# Fitting a minibinder to a four-helix bundle

The surface our binder covered was a stretch of neighboring helices, where aromatic and aliphatic side chains lay among polar and charged ones. It belonged to a four-helix bundle protein from a marine sediment metagenome, and the binder was a 91-residue minibinder. All structures here were modeled, and their implications for binding are estimates that no experiment has tested.

Target: MSNIAEGFDRRSDKELTNFLSIARDSSSEVQNDLYIALDLNYISQVEFNQFYQEAKKIAQQINGLMTYLRSSN

Starting binder: SAEFILKFMLEVLEELIEIASNTENEELREVLEEAYDALKALAESDDFGKSLSEVKEVFEKAIKELENSTDPVVQAIAKILKTLLEILKIL

The predicted pose of the binder on its target:
Amino acid sequence: MSNIAEGFDRRSDKELTNFLSIARDSSSEVQNDLYIALDLNYISQVEFNQFYQEAKKIAQQINGLMTYLRSSN
Amino acid sequence: SAEFILKFMLEVLEELIEIASNTENEELREVLEEAYDALKALAESDDFGKSLSEVKEVFEKAIKELENSTDPVVQAIAKILKTLLEILKIL
Repeated sequence: MSNIAEGFDRRSDKELTNFLSIARDSSSEVQNDLYIALDLNYISQVEFNQFYQEAKKIAQQINGLMTYLRSSN
Repeated sequence: SAEFILKFMLEVLEELIEIASNTENEELREVLEEAYDALKALAESDDFGKSLSEVKEVFEKAIKELENSTDPVVQAIAKILKTLLEILKIL
């Protein structure tokens, strides 16, 4: 994708979907892993909420960057 | 777990490095690769606390090198690095 000139648009959509999926993944497995981590004091619920908000911000920042790059094409 | 968070951060950096390569900005690419290497070393480290402090310093240096650029791509990437640094502060 990245080695094709028109791939920026297709790569941008796929990459945004991937980052948003990672940031918004609420599957049973992810929730269960976080429950285990909280129970074992690996992370607090506050720390998880902070990470989740920062990950959403990163997804938005990458979307903006990819939109800018597409407009330069 | 910390492993999940670090994997997410490494994937973000991989995408930023690809963007730097596609824009032919060698200096930007080198700064990002240094941050990537430091973060990867943290993920493999036996002493998480010491390595985490070192990674934060690498990210702070990278941000300082990039934040005053007039290139919109470099500016956007510097902002993403700042957000990644906030994640490191959570750990």

At the outset, the binder used its first and fourth helices. On helix 1, F4, I5 and F8 gathered around target F51, while V12 and I19 reached other hydrophobic residues. Helix 4 ran along the target from Y68 to E47. We compared each variant with the incumbent, the best design up to that point.

## E15→P

With E15→P, the binder was predicted to hold the target about as tightly as the incumbent. The glutamate, on helix 1, had no consistent partner, whereas proline met target F19 and L20. The pose also moved: binder F4 gained target L34, binder F8 traded F51 and A55 for S26 and S27, and binder I19 lost M66. Gains and losses may have canceled, and we kept the glutamate.

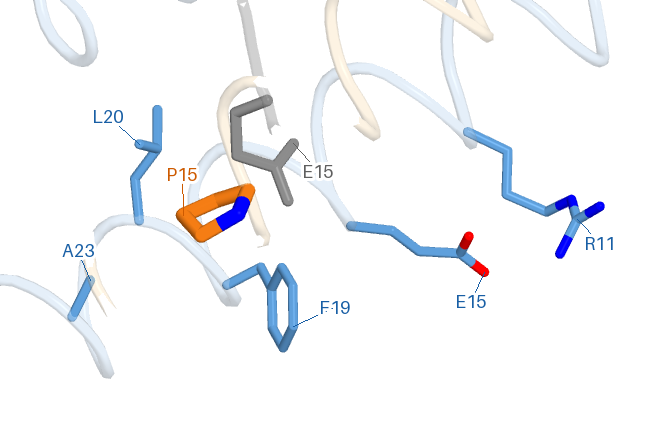
E15→P near target F19, L20 and A23, with the old side chain in gray, the new one in orange and target residues in blue. Here and below, any dashes link polar atoms that lie close in one sampled model; the description keeps to bonds found in a majority of the models.

## E15→K

E15→K was predicted to be detrimental to binding. Where glutamate had made no lasting contact, lysine left the complex without a dependable arrangement. Charge reversal might have mattered, but the contacts offered no explanation, and the incumbent stayed.

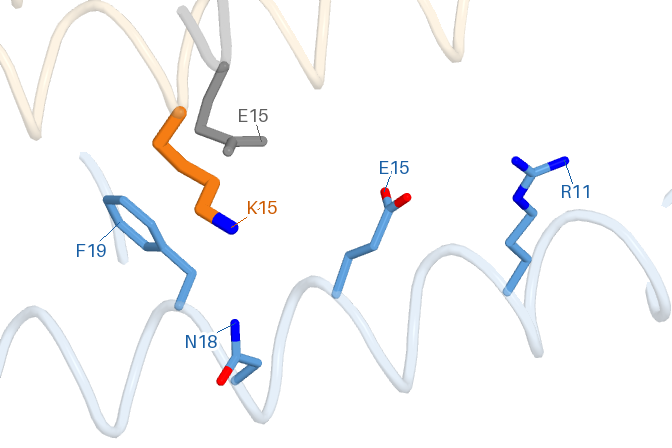
E15→K with target R11, E15, N18 and F19.

## N22→V/T23→G

When N22→V/T23→G was made, predicted recognition of the target improved greatly. Both positions lay late in helix 1. Asparagine had lacked a regular partner, but valine lay against target F19, a reasonable match of nonpolar surfaces. Threonine had grazed target L69, while glycine grazed target F8.

The binder also repositioned, bringing its F4 onto target V30 and L34 and moving its F8 from target F51 to S26. We could not divide the credit between the substitutions, and both entered the new incumbent.

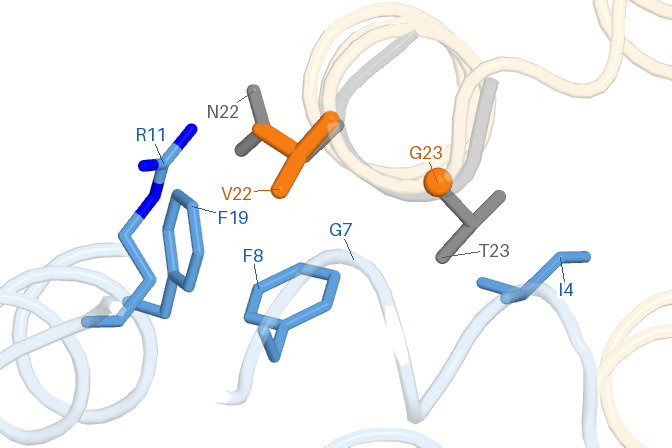
N22→V/T23→G near target F8, R11 and F19, with the old binder laid onto the new pose.

## L84→E

The L84→E variant was expected to bind about as strongly as the incumbent. Leucine, on helix 4, had rested on target I58. Glutamate only brushed it, while binder E11 picked up target S26. Trading a hydrocarbon for a charge often costs something, so this contact was perhaps dispensable or compensated for. We retained leucine.

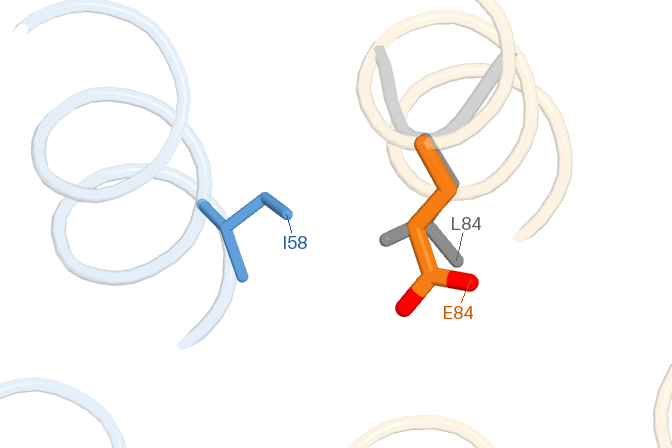
L84→E beside target I58.

## I90→Y

When we put I90→Y into the binder, predicted affinity fell sharply. Isoleucine, at the end of helix 4, had nestled against target Q50 and F51. With tyrosine, no reliable pose emerged. A long ring tipped with a hydroxyl may have fitted poorly where a branched hydrocarbon had sat, and we kept isoleucine.

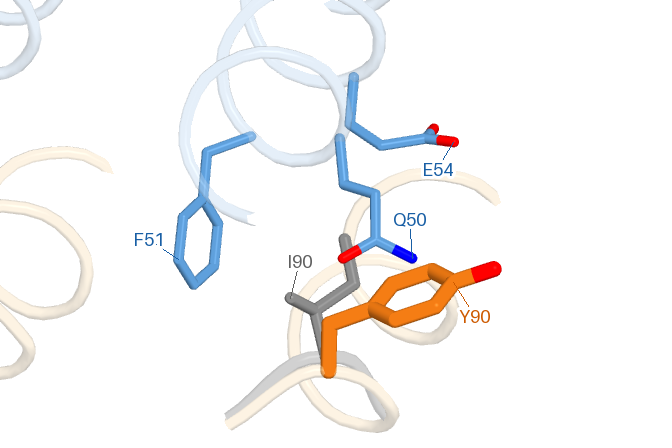
I90→Y near target Q50, F51 and E54, with the variant laid onto the earlier design's pose.

## E18→Q/I87→R

With E18→Q/I87→R, the binder was predicted to grip the target far more loosely. Binder E18, on helix 1, had leaned on target F19, and I87, on helix 4, had covered F51 and E54. The variant's placement was too uncertain to read new contacts. Arginine might have spoiled the nonpolar fit against F51, but neither substitution was tested alone. We carried neither forward.

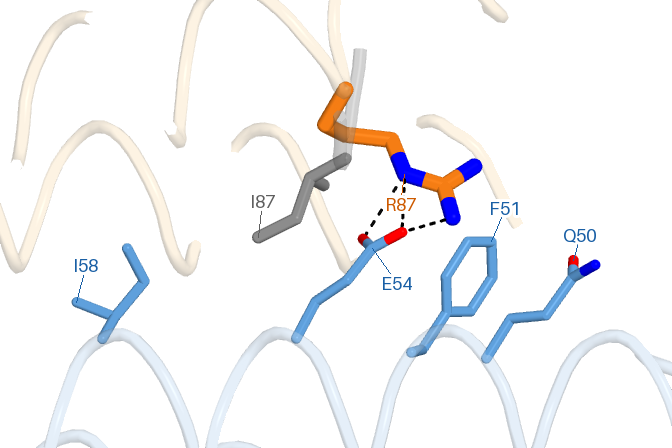
I87→R with target Q50, F51, E54 and I58.

## L28→I

L28→I was predicted to be highly detrimental to binding. This leucine, on helix 2, had only skimmed target I4, yet its isomer left the binding mode unresolved. So faint a contact hardly explained the result. Branching nearer the backbone may have disturbed the binder's own fold, and leucine stayed.

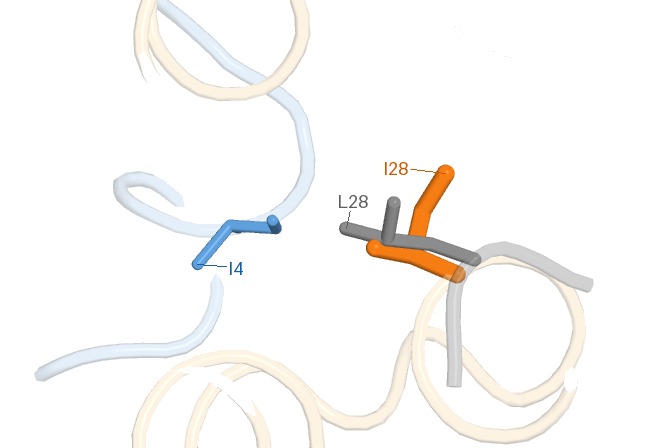
L28→I near target I4.

## V55→A

Once V55→A was made, modeled recognition of the target improved. Neither valine nor alanine at this helix 3 position kept any contact with the target, although binder E11 gained target S26. The effect was presumably indirect, perhaps because a small, helix-favoring residue let the binder's helices settle differently. This became the incumbent.

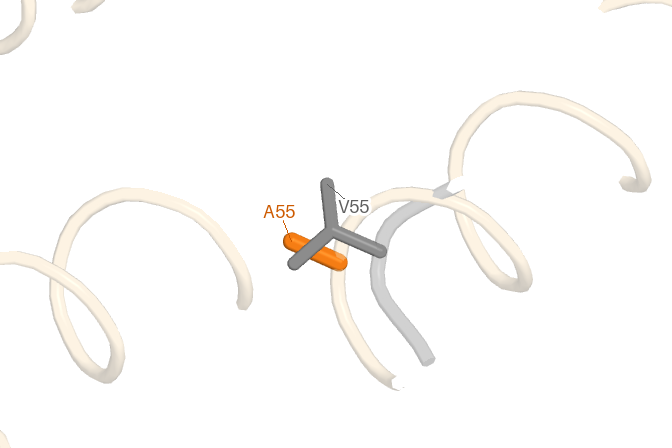
V55→A, with no target residue close enough to be drawn.

## E15→D

The E15→D variant was expected to bind far less strongly than the incumbent. By now, binder E15 lay across target F19, I22 and A23. Aspartate, one methylene shorter, reached only F19. Binder E11 lost target S26, V22 lost F19 and A76 lost L65, although V73 gained Y68. Since the charge was unchanged, reach or helix preference seemed the likelier cause. We kept glutamate.

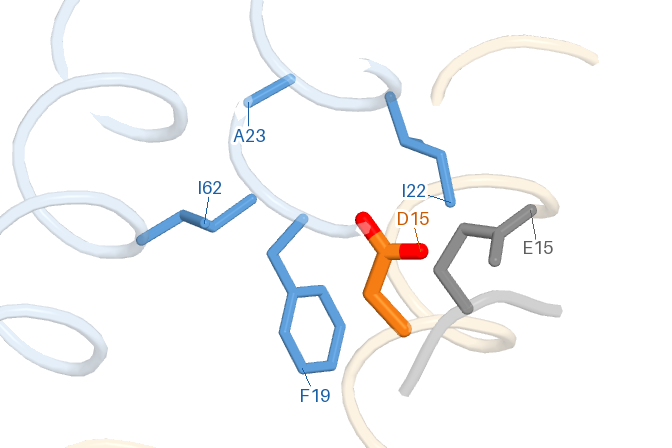
E15→D with target F19, I22, A23 and I62.

## I90→V

When we introduced I90→V, computed affinity dropped steeply. Isoleucine's contacts with target Q50 and F51 gave way to a complex that could not be placed with any assurance. Both a larger and a smaller side chain had now fared badly, suggesting a need for a close match in shape. Isoleucine remained.

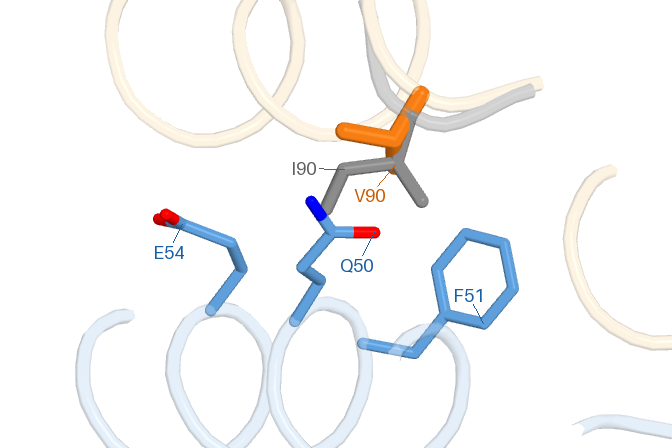
I90→V beside target Q50, F51 and E54.

## G23→M

With G23→M, the binder was predicted to hold the target more tightly. Glycine had no persistent contact in the incumbent, while methionine extended from helix 1 to target L16. Its flexible, nonpolar side chain plausibly covered that leucine, and it may also have steadied the helix. We carried it forward.

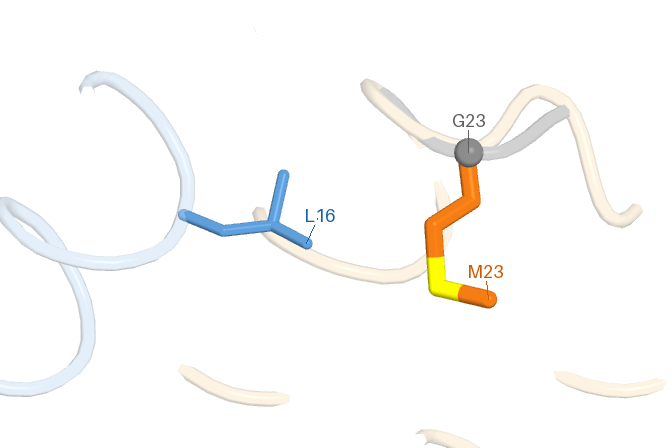
G23→M near target L16.

## E18→A

E18→A was predicted to be roughly neutral for binding. Alanine touched target F19 just as glutamate had, suggesting that the contact needed only the base of the side chain. That cast more suspicion on I87→R in the earlier pair, although glutamine itself had not been isolated. The incumbent stood.

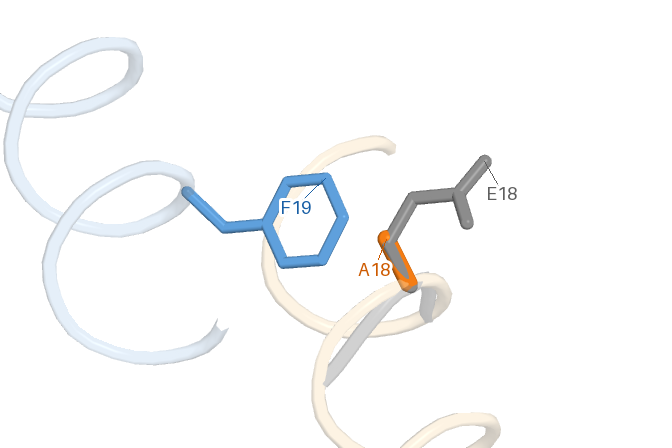
E18→A beside target F19.

## V73→I

After V73→I, predicted recognition continued essentially unaltered. Valine, early in helix 4, had contacted target L65, while isoleucine met target F8 and L69 instead. One hydrophobic contact apparently served as well as another, and we kept valine.

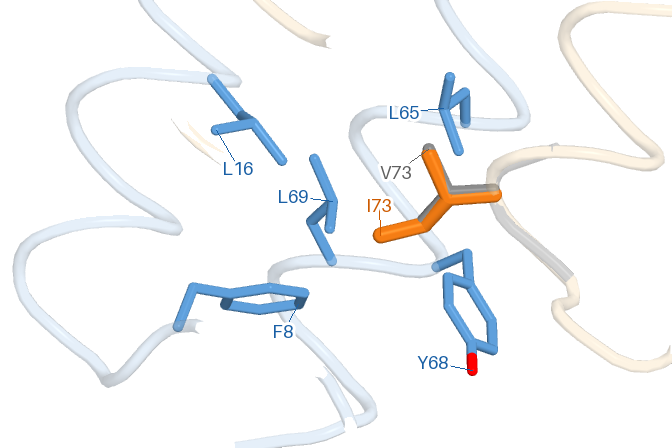
V73→I among target F8, L16, L65, Y68 and L69.

## E15→N

The E15→N variant was expected to bind less strongly than the incumbent. Asparagine retained target F19 and I22 but lost A23, and binder E11 again parted from target S26. As with aspartate, a short polar side chain seemed to cover this patch less well. Length could not be the whole story, since in the starting design proline had been tolerated and lysine had not. Glutamate stayed.

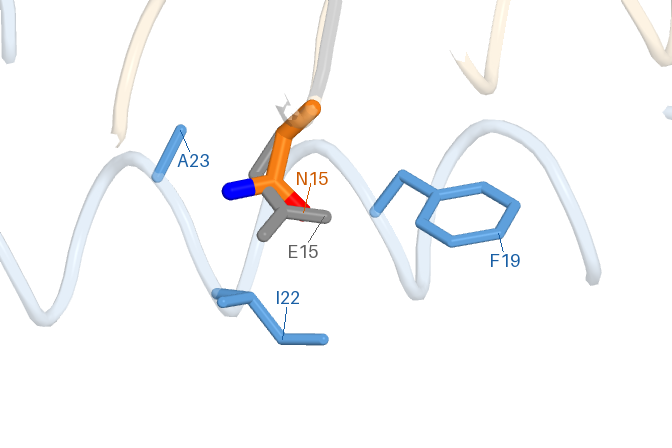
E15→N with target F19, I22 and A23.

## F8→A

When we put F8→A into the binder, predicted affinity fell heavily. This helix 1 phenylalanine had spanned target S26, S27, V30 and I58, and without its ring no trustworthy pose was found. A methyl group presumably could not fill that space between the target's helices, so we retained phenylalanine.

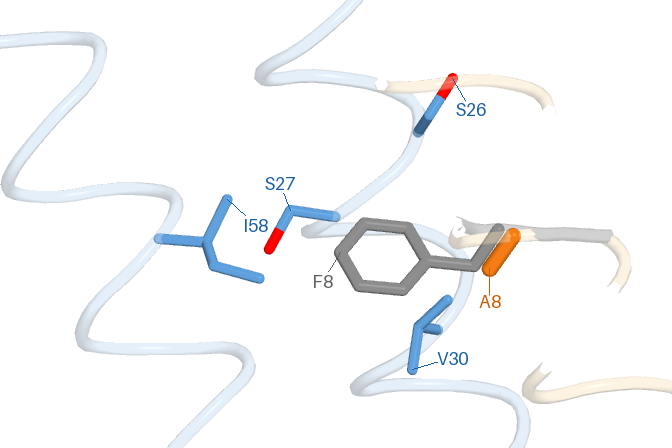
F8→A among target S26, S27, V30 and I58.

## E86→N

With E86→N, the binder was predicted to hold the target much as the incumbent did. Glutamate, on helix 4, had rested against target E54. Asparagine preserved that contact and added a hydrogen bond. Replacing an acid beside another acid sounds helpful, but competition from water may have limited the benefit. The incumbent was unchanged.

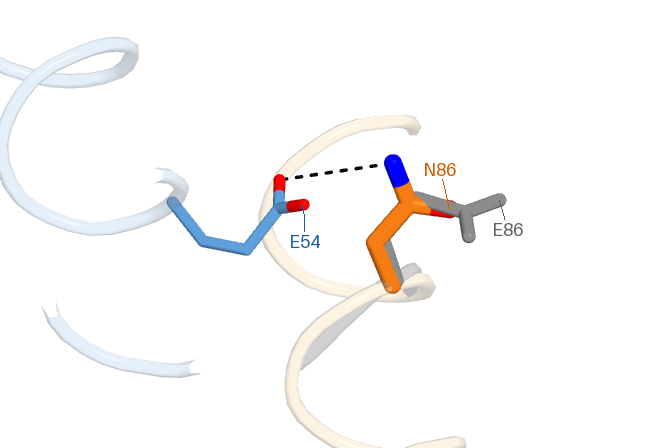
E86→N beside target E54.

## What the predictions favored

The best design overall carried N22→V/T23→M/V55→A, with methionine arriving by way of glycine. It was predicted to bind far better than the start, through a confidently modeled interface.

Final binder: SAEFILKFMLEVLEELIEIASVMENEELREVLEEAYDALKALAESDDFGKSLSEAKEVFEKAIKELENSTDPVVQAIAKILKTLLEILKIL

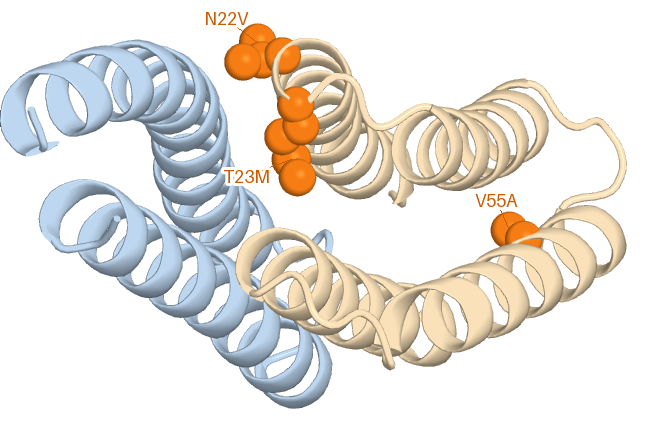
The final complex, with the target in pale blue, the binder in pale orange and side chains differing from the start as orange spheres.

So what did this target want? On helix 1, the predictions favored an aromatic ring at binder position 8, between target S26, S27, V30 and I58. They preferred glutamate at 15, across target F19, I22 and A23, and nonpolar residues at 22 and 23 near target L16, with methionine preferred to glycine at 23. Binder F4 and I19 added hydrophobic contacts, and K7 formed a salt bridge with target E29, though none of these was varied.

On helix 4, the predictions favored isoleucine at 90 and, less certainly, at 87, both against target F51. Binder positions 18, 73, 84 and 86 tolerated the individual substitutions tried, without clear gain. Away from the main interface, alanine at 55 and leucine at 28 were preferred.

The changes to avoid, by these predictions, were removing the ring at 8, resizing the side chain at 90, placing aspartate, asparagine or lysine at 15, introducing isoleucine at 28, and making the pair E18→Q/I87→R.